Client: The target is the Escherichia coli antirestriction protein KlcA: MNTQDQPVTASLVAEAQRLDFLPTYFGPRLMMRGEALVYAWLRRLCERYNGAYWHYYTLSDGGFYLAPDLAERLEIEVDGNGFRGELSADAAGIVATLFALGQLAAEIAGTDAADALIDRYHFLRGFAAGHPEAAAIYRAID

The starting antibody Fv, with heavy (HC) and light (LC) chains each numbered sequentially, is: VH: QVQLVQSGAEVKKPGASVKVSCKASGYTFTSYTMNWVRQAPGQGLEWMGEIKKRSGVTYYDEKFQGRVTMTRDTSISTAYMELSRLRSDDTAVYYCARSKGNWDESFDYWGQGTTVTVSS VL: DIQMTQSPSFLSASVGDRVTITCRASQSVLNELAWYQQKPEKAPKRLIYKASSLQSGVPSRFSGSGSGTEFTLTISSLQPEDFATYYCQQGFMVPFTFGQGTKLEIK

Here is the predicted structure of the unmutated complex.
């Protein structure tokens, strides 16, 4: 028996395609709020974060995430579940995007737009299971 | 019983520097971020910057970058704000104010204010 | 920078009146909005944080509402001690910014 699950891959969005990313994944009505939530969540999670350029990533299953262009590992603190640990900037971006998607979907619960965001959330959460830092990511979002 | 007690009023000449202190009591000093906010006579409130609770990392509003330094001495629960190259439009009341940190950036306790007058 | 604009800048009202003050952000600040009361020659006092949470010790006649870009402070029955200047403040993105203030005067 051969199970043919294709691995979910992340692709960096090139400069020429950046303008379409936020409207595609958050929708044009929610893109400003969605982007703001991602940045606010990383700021909440990471005391040393003081702004950065952000990379956009698309996932082959229809998910997405944002990650700051930072070389250092980031100390992440989650007040509600007591998590404290160091993550790469890529993993921290995944965590911040998951928190932002969850919060935005809850704020607009009961709409078609919320259903789309819930799908994006589950795609990204599934991608995180294969990430080198999966254990820390899942503890942060628990 | 949370208190933030600031140093007294200062009168300075243009070009000088001023250093305002803010002594905290009634709470664990390193559990809250310290902020500095000023208010020119008859004007509104203006956030100047913060020194973060755990790391001591500072962020300054761009308009003060290069002129302001925020520091702290955790052994005596005291925060400091130094503003250099003073101008007459730096005349204001300077407040220290604490926040819970990144999870709530509003200011629940304020110092009494320190009046800084810059005149020729 | 996120600009915070209050309306009105001045408000004249009588004891017992219901008063509303609005605050508009130039971009979304989520629920990261606080309201302060300031009396002459005194430090500001926080009334509301996180848009709608009442600070301990603040009378229940004060309430806050809103999210995103539009926020309201309501005083349900104005008392003599409520005549002051009121400020909104966003805590979402540095630099943190205040509204220009609303001076509430007795009629």
């Amino acid at each position: 028996m051969n199970t043919q699950d294709q691995p979910v891959t992340a692709s960096l969005v090139a400069e020429a395609q950046r303008l379409d990313f936020l409207p595609t994944y958050f929708g044009p009505r929610l893109m400003m709020r969605g982007e703001a939530l991602v940045y606010a969540w990383l700021r909440r999670l990471c005391e040393r974060y003081n702004g950065a350029y952000w990379h956009y990533y698309t996932l082959s299953d229809g998910g997405f995430y944002l990650a700051p262009d930072l070389a250092e590992r980031l100390e992440i603190e989650v007040d509600g579940n007591g998590f404290r640990g160091e993550l790469s900037a890529d993993a921290a971006g995944i965590v911040a995007t998951l928190f932002a998607l969850g919060q935005l979907a809850a704020e607009i619960a009961g709409t078609d737009a919320a259903d789309a965001l819930i799908d994006r959330y589950h795609f990204l959460r599934g991608f995180a299971a294969g990430h080198p830092e999966a254990a820390a990511i899942y503890r942060a979002i628990d | 019983q949370v208190q933030l007690v600031q140093s007294g009023a200062e009168v300075k000449k243009p070009g000088a520097s001023v250093k305002v202190s803010c002594k905290a009591s009634g709470y664990t000093f390193t559990s809250y971020t310290m902020n500095w906010v000023r208010q020119a006579p008859g004007q509104g409130l203006e956030w100047m910057g913060e020194i973060k609770k755990r790391s001591g990392v500072t962020y300054y509003d761009e308009k003060f970058q290069g002129r302001v330094t925020m520091t702290r001495d955790t052994s005596i629960s005291t925060a400091y704000m130094e503003l250099s190259r003073l101008r007459s439009d730096d005349t204001a009341v300077y407040y220290c104010a604490r926040s819970k940190g990144n999870w709530d950036e509003s200011f629940d306790y304020w110092g009494q204010g320190t009046t800084v007058t810059v005149s020729s | 920078d996120i600009q915070m604009t209050q309306s009105p800048s001045f408000l004249s009202a009588s004891v017992g009146d219901r008063v509303t003050i609005t605050c508009r952000a130039s971009q979304s600040v989520l629920n990261e909005l606080a309201w302060y009361q300031q009396k002459p020659e005194k430090a500001p006092k926080r009334l509301i944080y996180k848009a709608s949470s009442l600070q301990s010790g603040v009378p229940s006649r004060f309430s806050g509402s809103g999210s995103g870009t539009e926020f309201t402070l309501t005083i349900s029955s104005l008392q003599p001690e409520d005549f002051a200047t009121y400020y909104c403040q966003q805590g979402f993105m540095v630099p943190f910014t205040f509204g220009q203030g609303t001076k509430l005067e007795i009629k």

Consultant: All structures and outcomes here are a structural model's predictions, plausible but unverified by measurement.

Client: What does LC L30N/L33V do in the first trial?

Consultant: The pair is predicted to improve binding and becomes the reference. In CDR-L1, LC Leu30 rests against target Leu37, whereas Asn30 hydrogen-bonds to target Gln103. LC position 33 makes no steady contact either way. The new polar pairing may explain the gain, but neither substitution is tested alone.

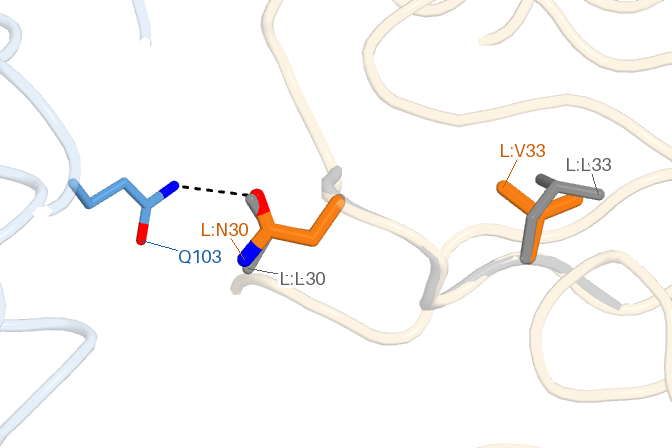
LC L30N/L33V, with old side chains gray, new ones orange and target Gln103 blue. Throughout, dashed lines are the polar contacts of just the one model drawn; the discussion ignores those that don't recur across predictions.

Client: What about HC E105D?

Consultant: The calculation disfavors it. In the reference, HC Glu105 of CDR-H3 has no steady target contact. Asp105 forms a salt bridge with target Arg43, but HC Asn102 loses its backbone bonds to target Arg43 and Arg44, which may outweigh that gain.

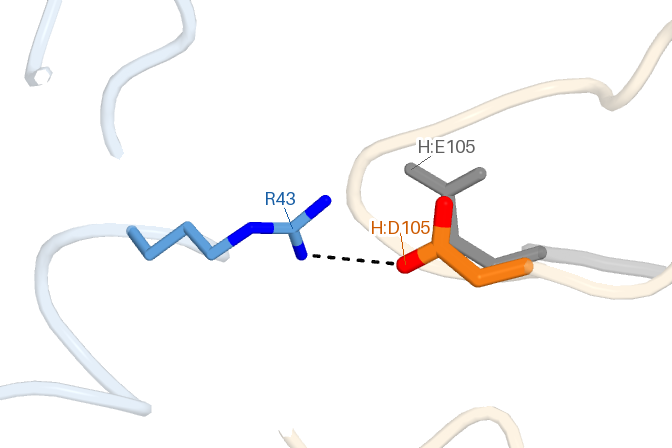
HC E105D beside target Arg43.

Client: And HC K52R/N102R?

Consultant: It is predicted to be harmless but no better, so the reference stands. In CDR-H2, HC Arg52 keeps lysine's contact with target Glu47 and adds hydrogen bonds to the target backbone at Glu47 and Tyr49. HC Arg102 gains a salt bridge with target Glu77, while HC Trp103 loses its bond to that residue's backbone. Gains and losses may cancel.

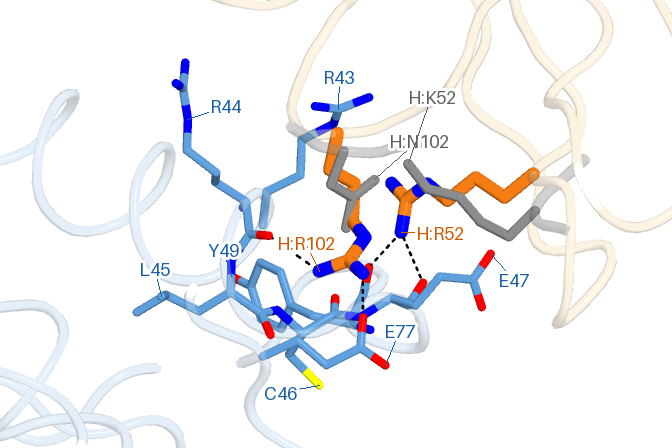
HC K52R/N102R with target Arg43 through Glu47, Tyr49 and Glu77.

Client: How does LC V94P fare?

Consultant: It is expected to reduce affinity. LC Val94, in CDR-L3, lies against target Arg43, which proline only grazes, and HC Glu50 loses its salt bridge to that arginine. The rigid ring may fit this spot poorly.

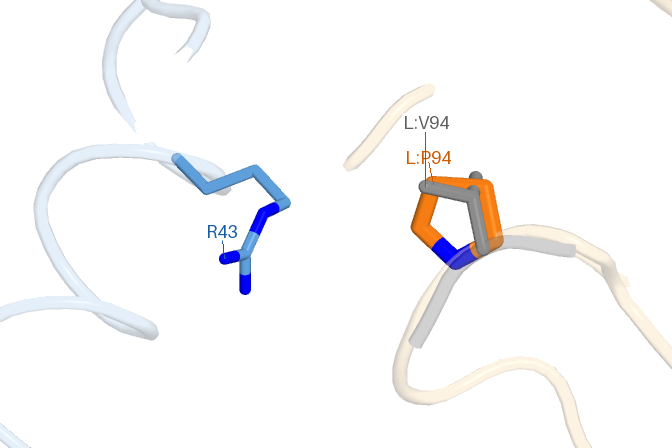
LC V94P beside target Arg43.

Client: What happens with HC T58V?

Consultant: Predicted binding is essentially unchanged, and threonine stays. Either side chain at this CDR-H2 position merely brushes target Asn50, so the hydroxyl probably matters little.

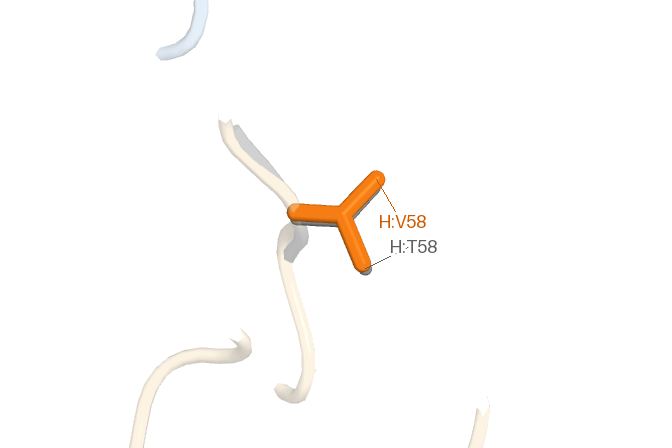
HC T58V, with no target residue near enough to draw.

Client: And HC W103D?

Consultant: It is predicted to impair binding severely. HC Trp103, in CDR-H3, nestles among target Trp41, Arg44, Leu45, Val78 and Asp79 and hydrogen-bonds to the target backbone. With aspartate, the model finds no reliable binding arrangement. A small, charged group presumably cannot replace that broad aromatic surface.

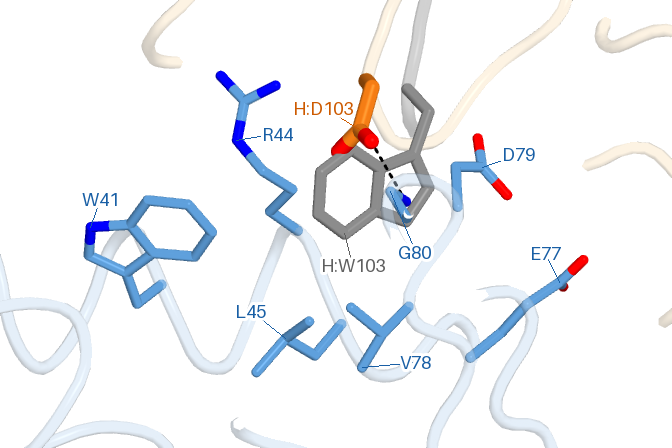
HC W103D with target Trp41, Arg44, Leu45 and Glu77 through Gly80.

Client: What does HC K52R do alone?

Consultant: It is expected to enhance affinity and joins the reference. Where lysine leans on target Glu47, arginine also lies against target Arg43 and bonds to the backbone of target Glu47 and Tyr49. Its flat guanidinium offers several hydrogen-bond donors, apparently enough to offset the nearby positive charge. This suggests that HC N102R cancels the benefit in the earlier pair.

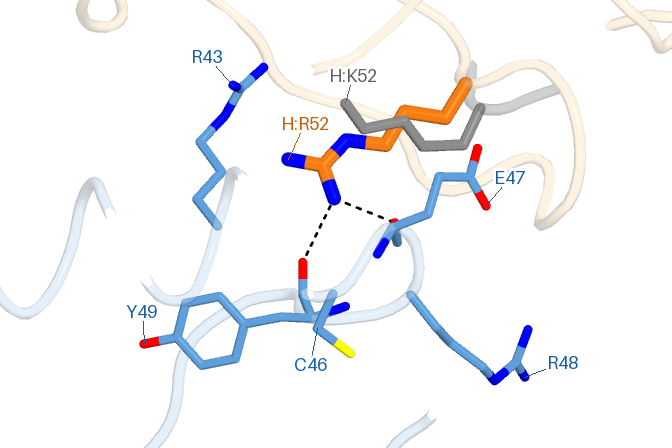
HC K52R with target Arg43 and Cys46 through Tyr49.

Client: How about HC V57I/LC N30I?

Consultant: This combination is predicted to be harmful. HC Ile57, in CDR-H2, touches target Arg48 and Asn50 just as valine does. LC Ile30 trades the hydrogen bond to target Gln103 for packing against it and target Trp41. Losing that bond may hurt, but the trial cannot separate the substitutions.

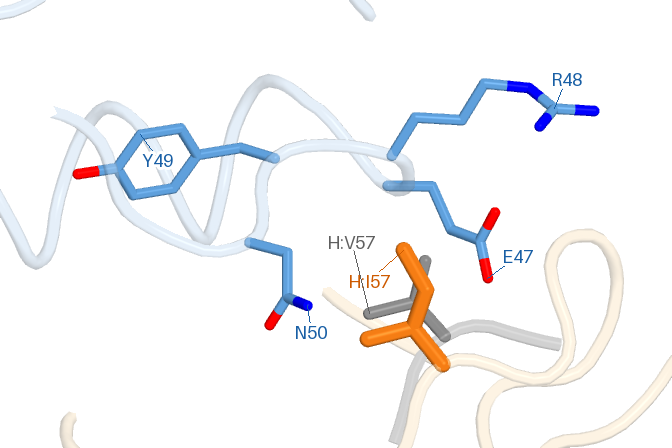
HC V57I with target Glu47 through Asn50.

Client: What comes of LC V94D?

Consultant: The calculation favors it, making this the new reference. Aspartate retains valine's packing against target Arg43 and adds a salt bridge, so charge complementarity is the likely reason. Meanwhile, HC Glu105 loses a bridge to that arginine, and HC Arg52 exchanges its backbone bond at target Tyr49 for bonds at target Arg43 and Cys46.

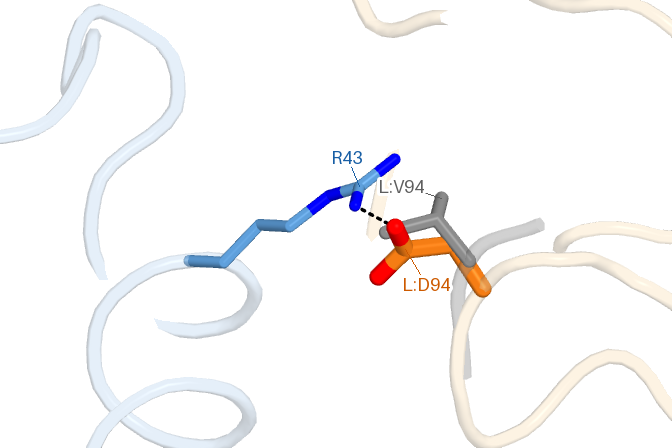
LC V94D beside target Arg43.

Client: And HC E50Q?

Consultant: Little change in affinity is expected, so glutamate remains. HC Glu50, in CDR-H2, forms a salt bridge with target Arg43, while glutamine makes no lasting contact. The bridge seems dispensable, perhaps because LC Asp94 already pairs with that arginine.

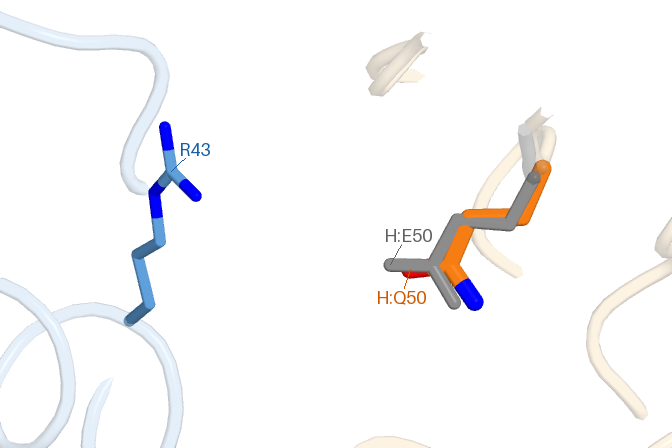
HC E50Q beside target Arg43.

Client: What does HC N102H do?

Consultant: It is predicted to impair binding. Like asparagine, histidine bonds to the backbone of target Arg44 and touches target Glu47, so its own contacts do not explain the result. The cost may be indirect, since HC Glu50 and HC Arg52 lose contacts with target Arg43.

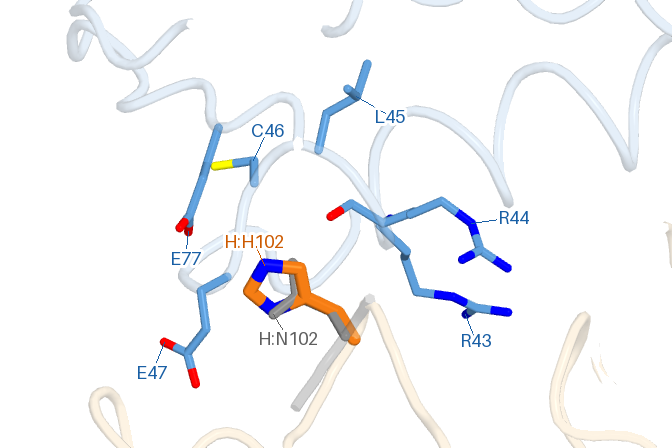
HC N102H with target Arg43 through Glu47 and Glu77.

Client: How does HC W103F/LC E32W fare?

Consultant: It is strongly disfavored by the calculation, which yields no trustworthy complex. Phenylalanine is smaller than HC Trp103 and lacks its hydrogen-bonding ring nitrogen. In CDR-L1, tryptophan cannot reproduce the salt bridge from LC Glu32 to target Arg44. Either loss, or both, could be responsible.

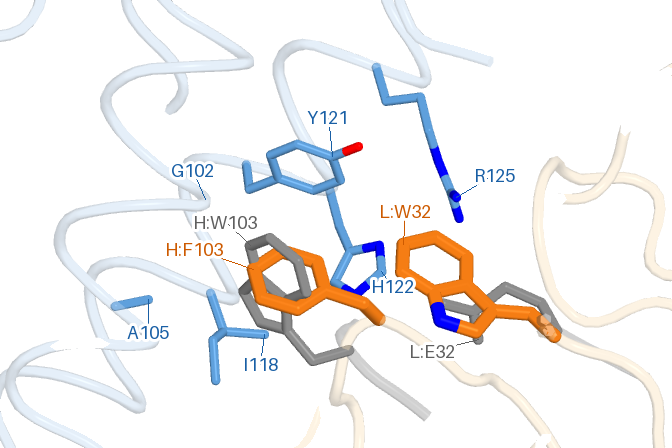
HC W103F/LC E32W with target Gly102, Ala105, Ile118, Tyr121, His122 and Arg125.

Client: What about HC R52L/LC N30I?

Consultant: The pair is expected to reduce affinity greatly, and the antibody can no longer be placed with confidence. These nonpolar side chains cannot supply the hydrogen bonds from HC Arg52 to the target backbone or from LC Asn30 to target Gln103. That is a plausible cause, though each substitution's share is unknown.

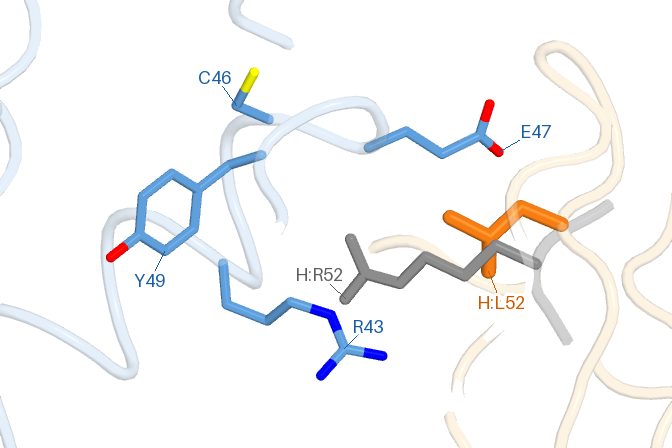
HC R52L with target Arg43, Cys46, Glu47 and Tyr49.

Client: And LC M93F?

Consultant: It is predicted to be harmful. Both side chains at this CDR-L3 position cover target Ala36, Leu37 and Ala40, leaving no obvious local explanation. Flexible methionine may fit this helix better, and with phenylalanine HC Arg52 also loses its backbone bonds to target Arg43 and Cys46.

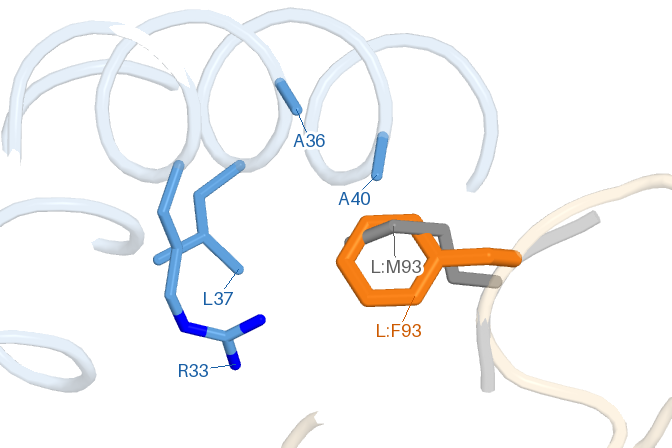
LC M93F with target Arg33, Ala36, Leu37 and Ala40.

Client: What happens with HC N102K?

Consultant: The calculation disfavors it. Lysine gains a salt bridge with target Glu77 but gives up asparagine's bond to the backbone of target Arg44. Taken with arginine and histidine, this suggests that larger side chains here disturb the surrounding contacts.

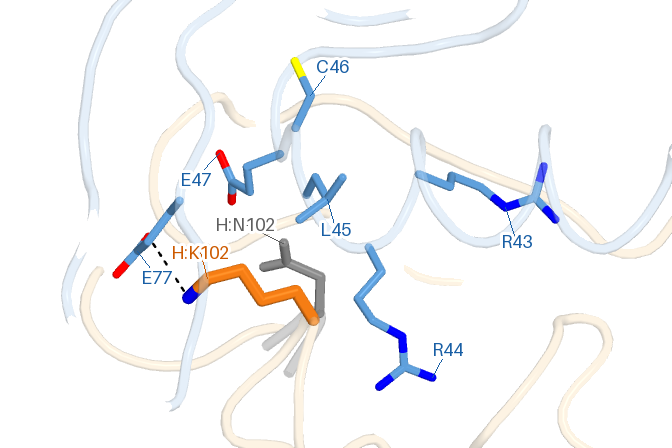
HC N102K with target Arg43 through Glu47 and Glu77.

Client: Which design is best overall?

Consultant: The one carrying HC K52R and LC L30N/L33V/V94D, predicted to bind far better than the start, with a confidently modelled interface: VH: QVQLVQSGAEVKKPGASVKVSCKASGYTFTSYTMNWVRQAPGQGLEWMGEIRKRSGVTYYDEKFQGRVTMTRDTSISTAYMELSRLRSDDTAVYYCARSKGNWDESFDYWGQGTTVTVSS VL: DIQMTQSPSFLSASVGDRVTITCRASQSVNNEVAWYQQKPEKAPKRLIYKASSLQSGVPSRFSGSGSGTEFTLTISSLQPEDFATYYCQQGFMDPFTFGQGTKLEIK

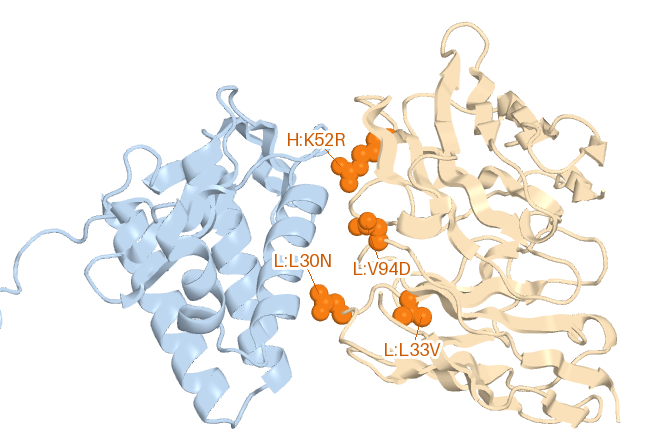
The final complex, with the target pale blue, the binder pale orange and substituted side chains as orange spheres.

Client: So what does this target want from a binder?

Consultant: The predictions favor tryptophan at HC 103, between the target's Trp41 helix and Val78 strand, and arginine at HC 52 to hydrogen-bond with the backbone around target Glu47. They favor aspartate at LC 94 facing target Arg43, compact asparagine at HC 102 and flexible methionine at LC 93. LC Asn30 and LC Glu32 appear to suit target Gln103 and Arg44, respectively, though neither is tested alone.

They argue against aspartate at HC 103, larger residues at HC 102, aspartate at HC 105, proline at LC 94 and phenylalanine at LC 93. An added salt bridge is not enough by itself: the one favored here also preserves the side chain's existing packing.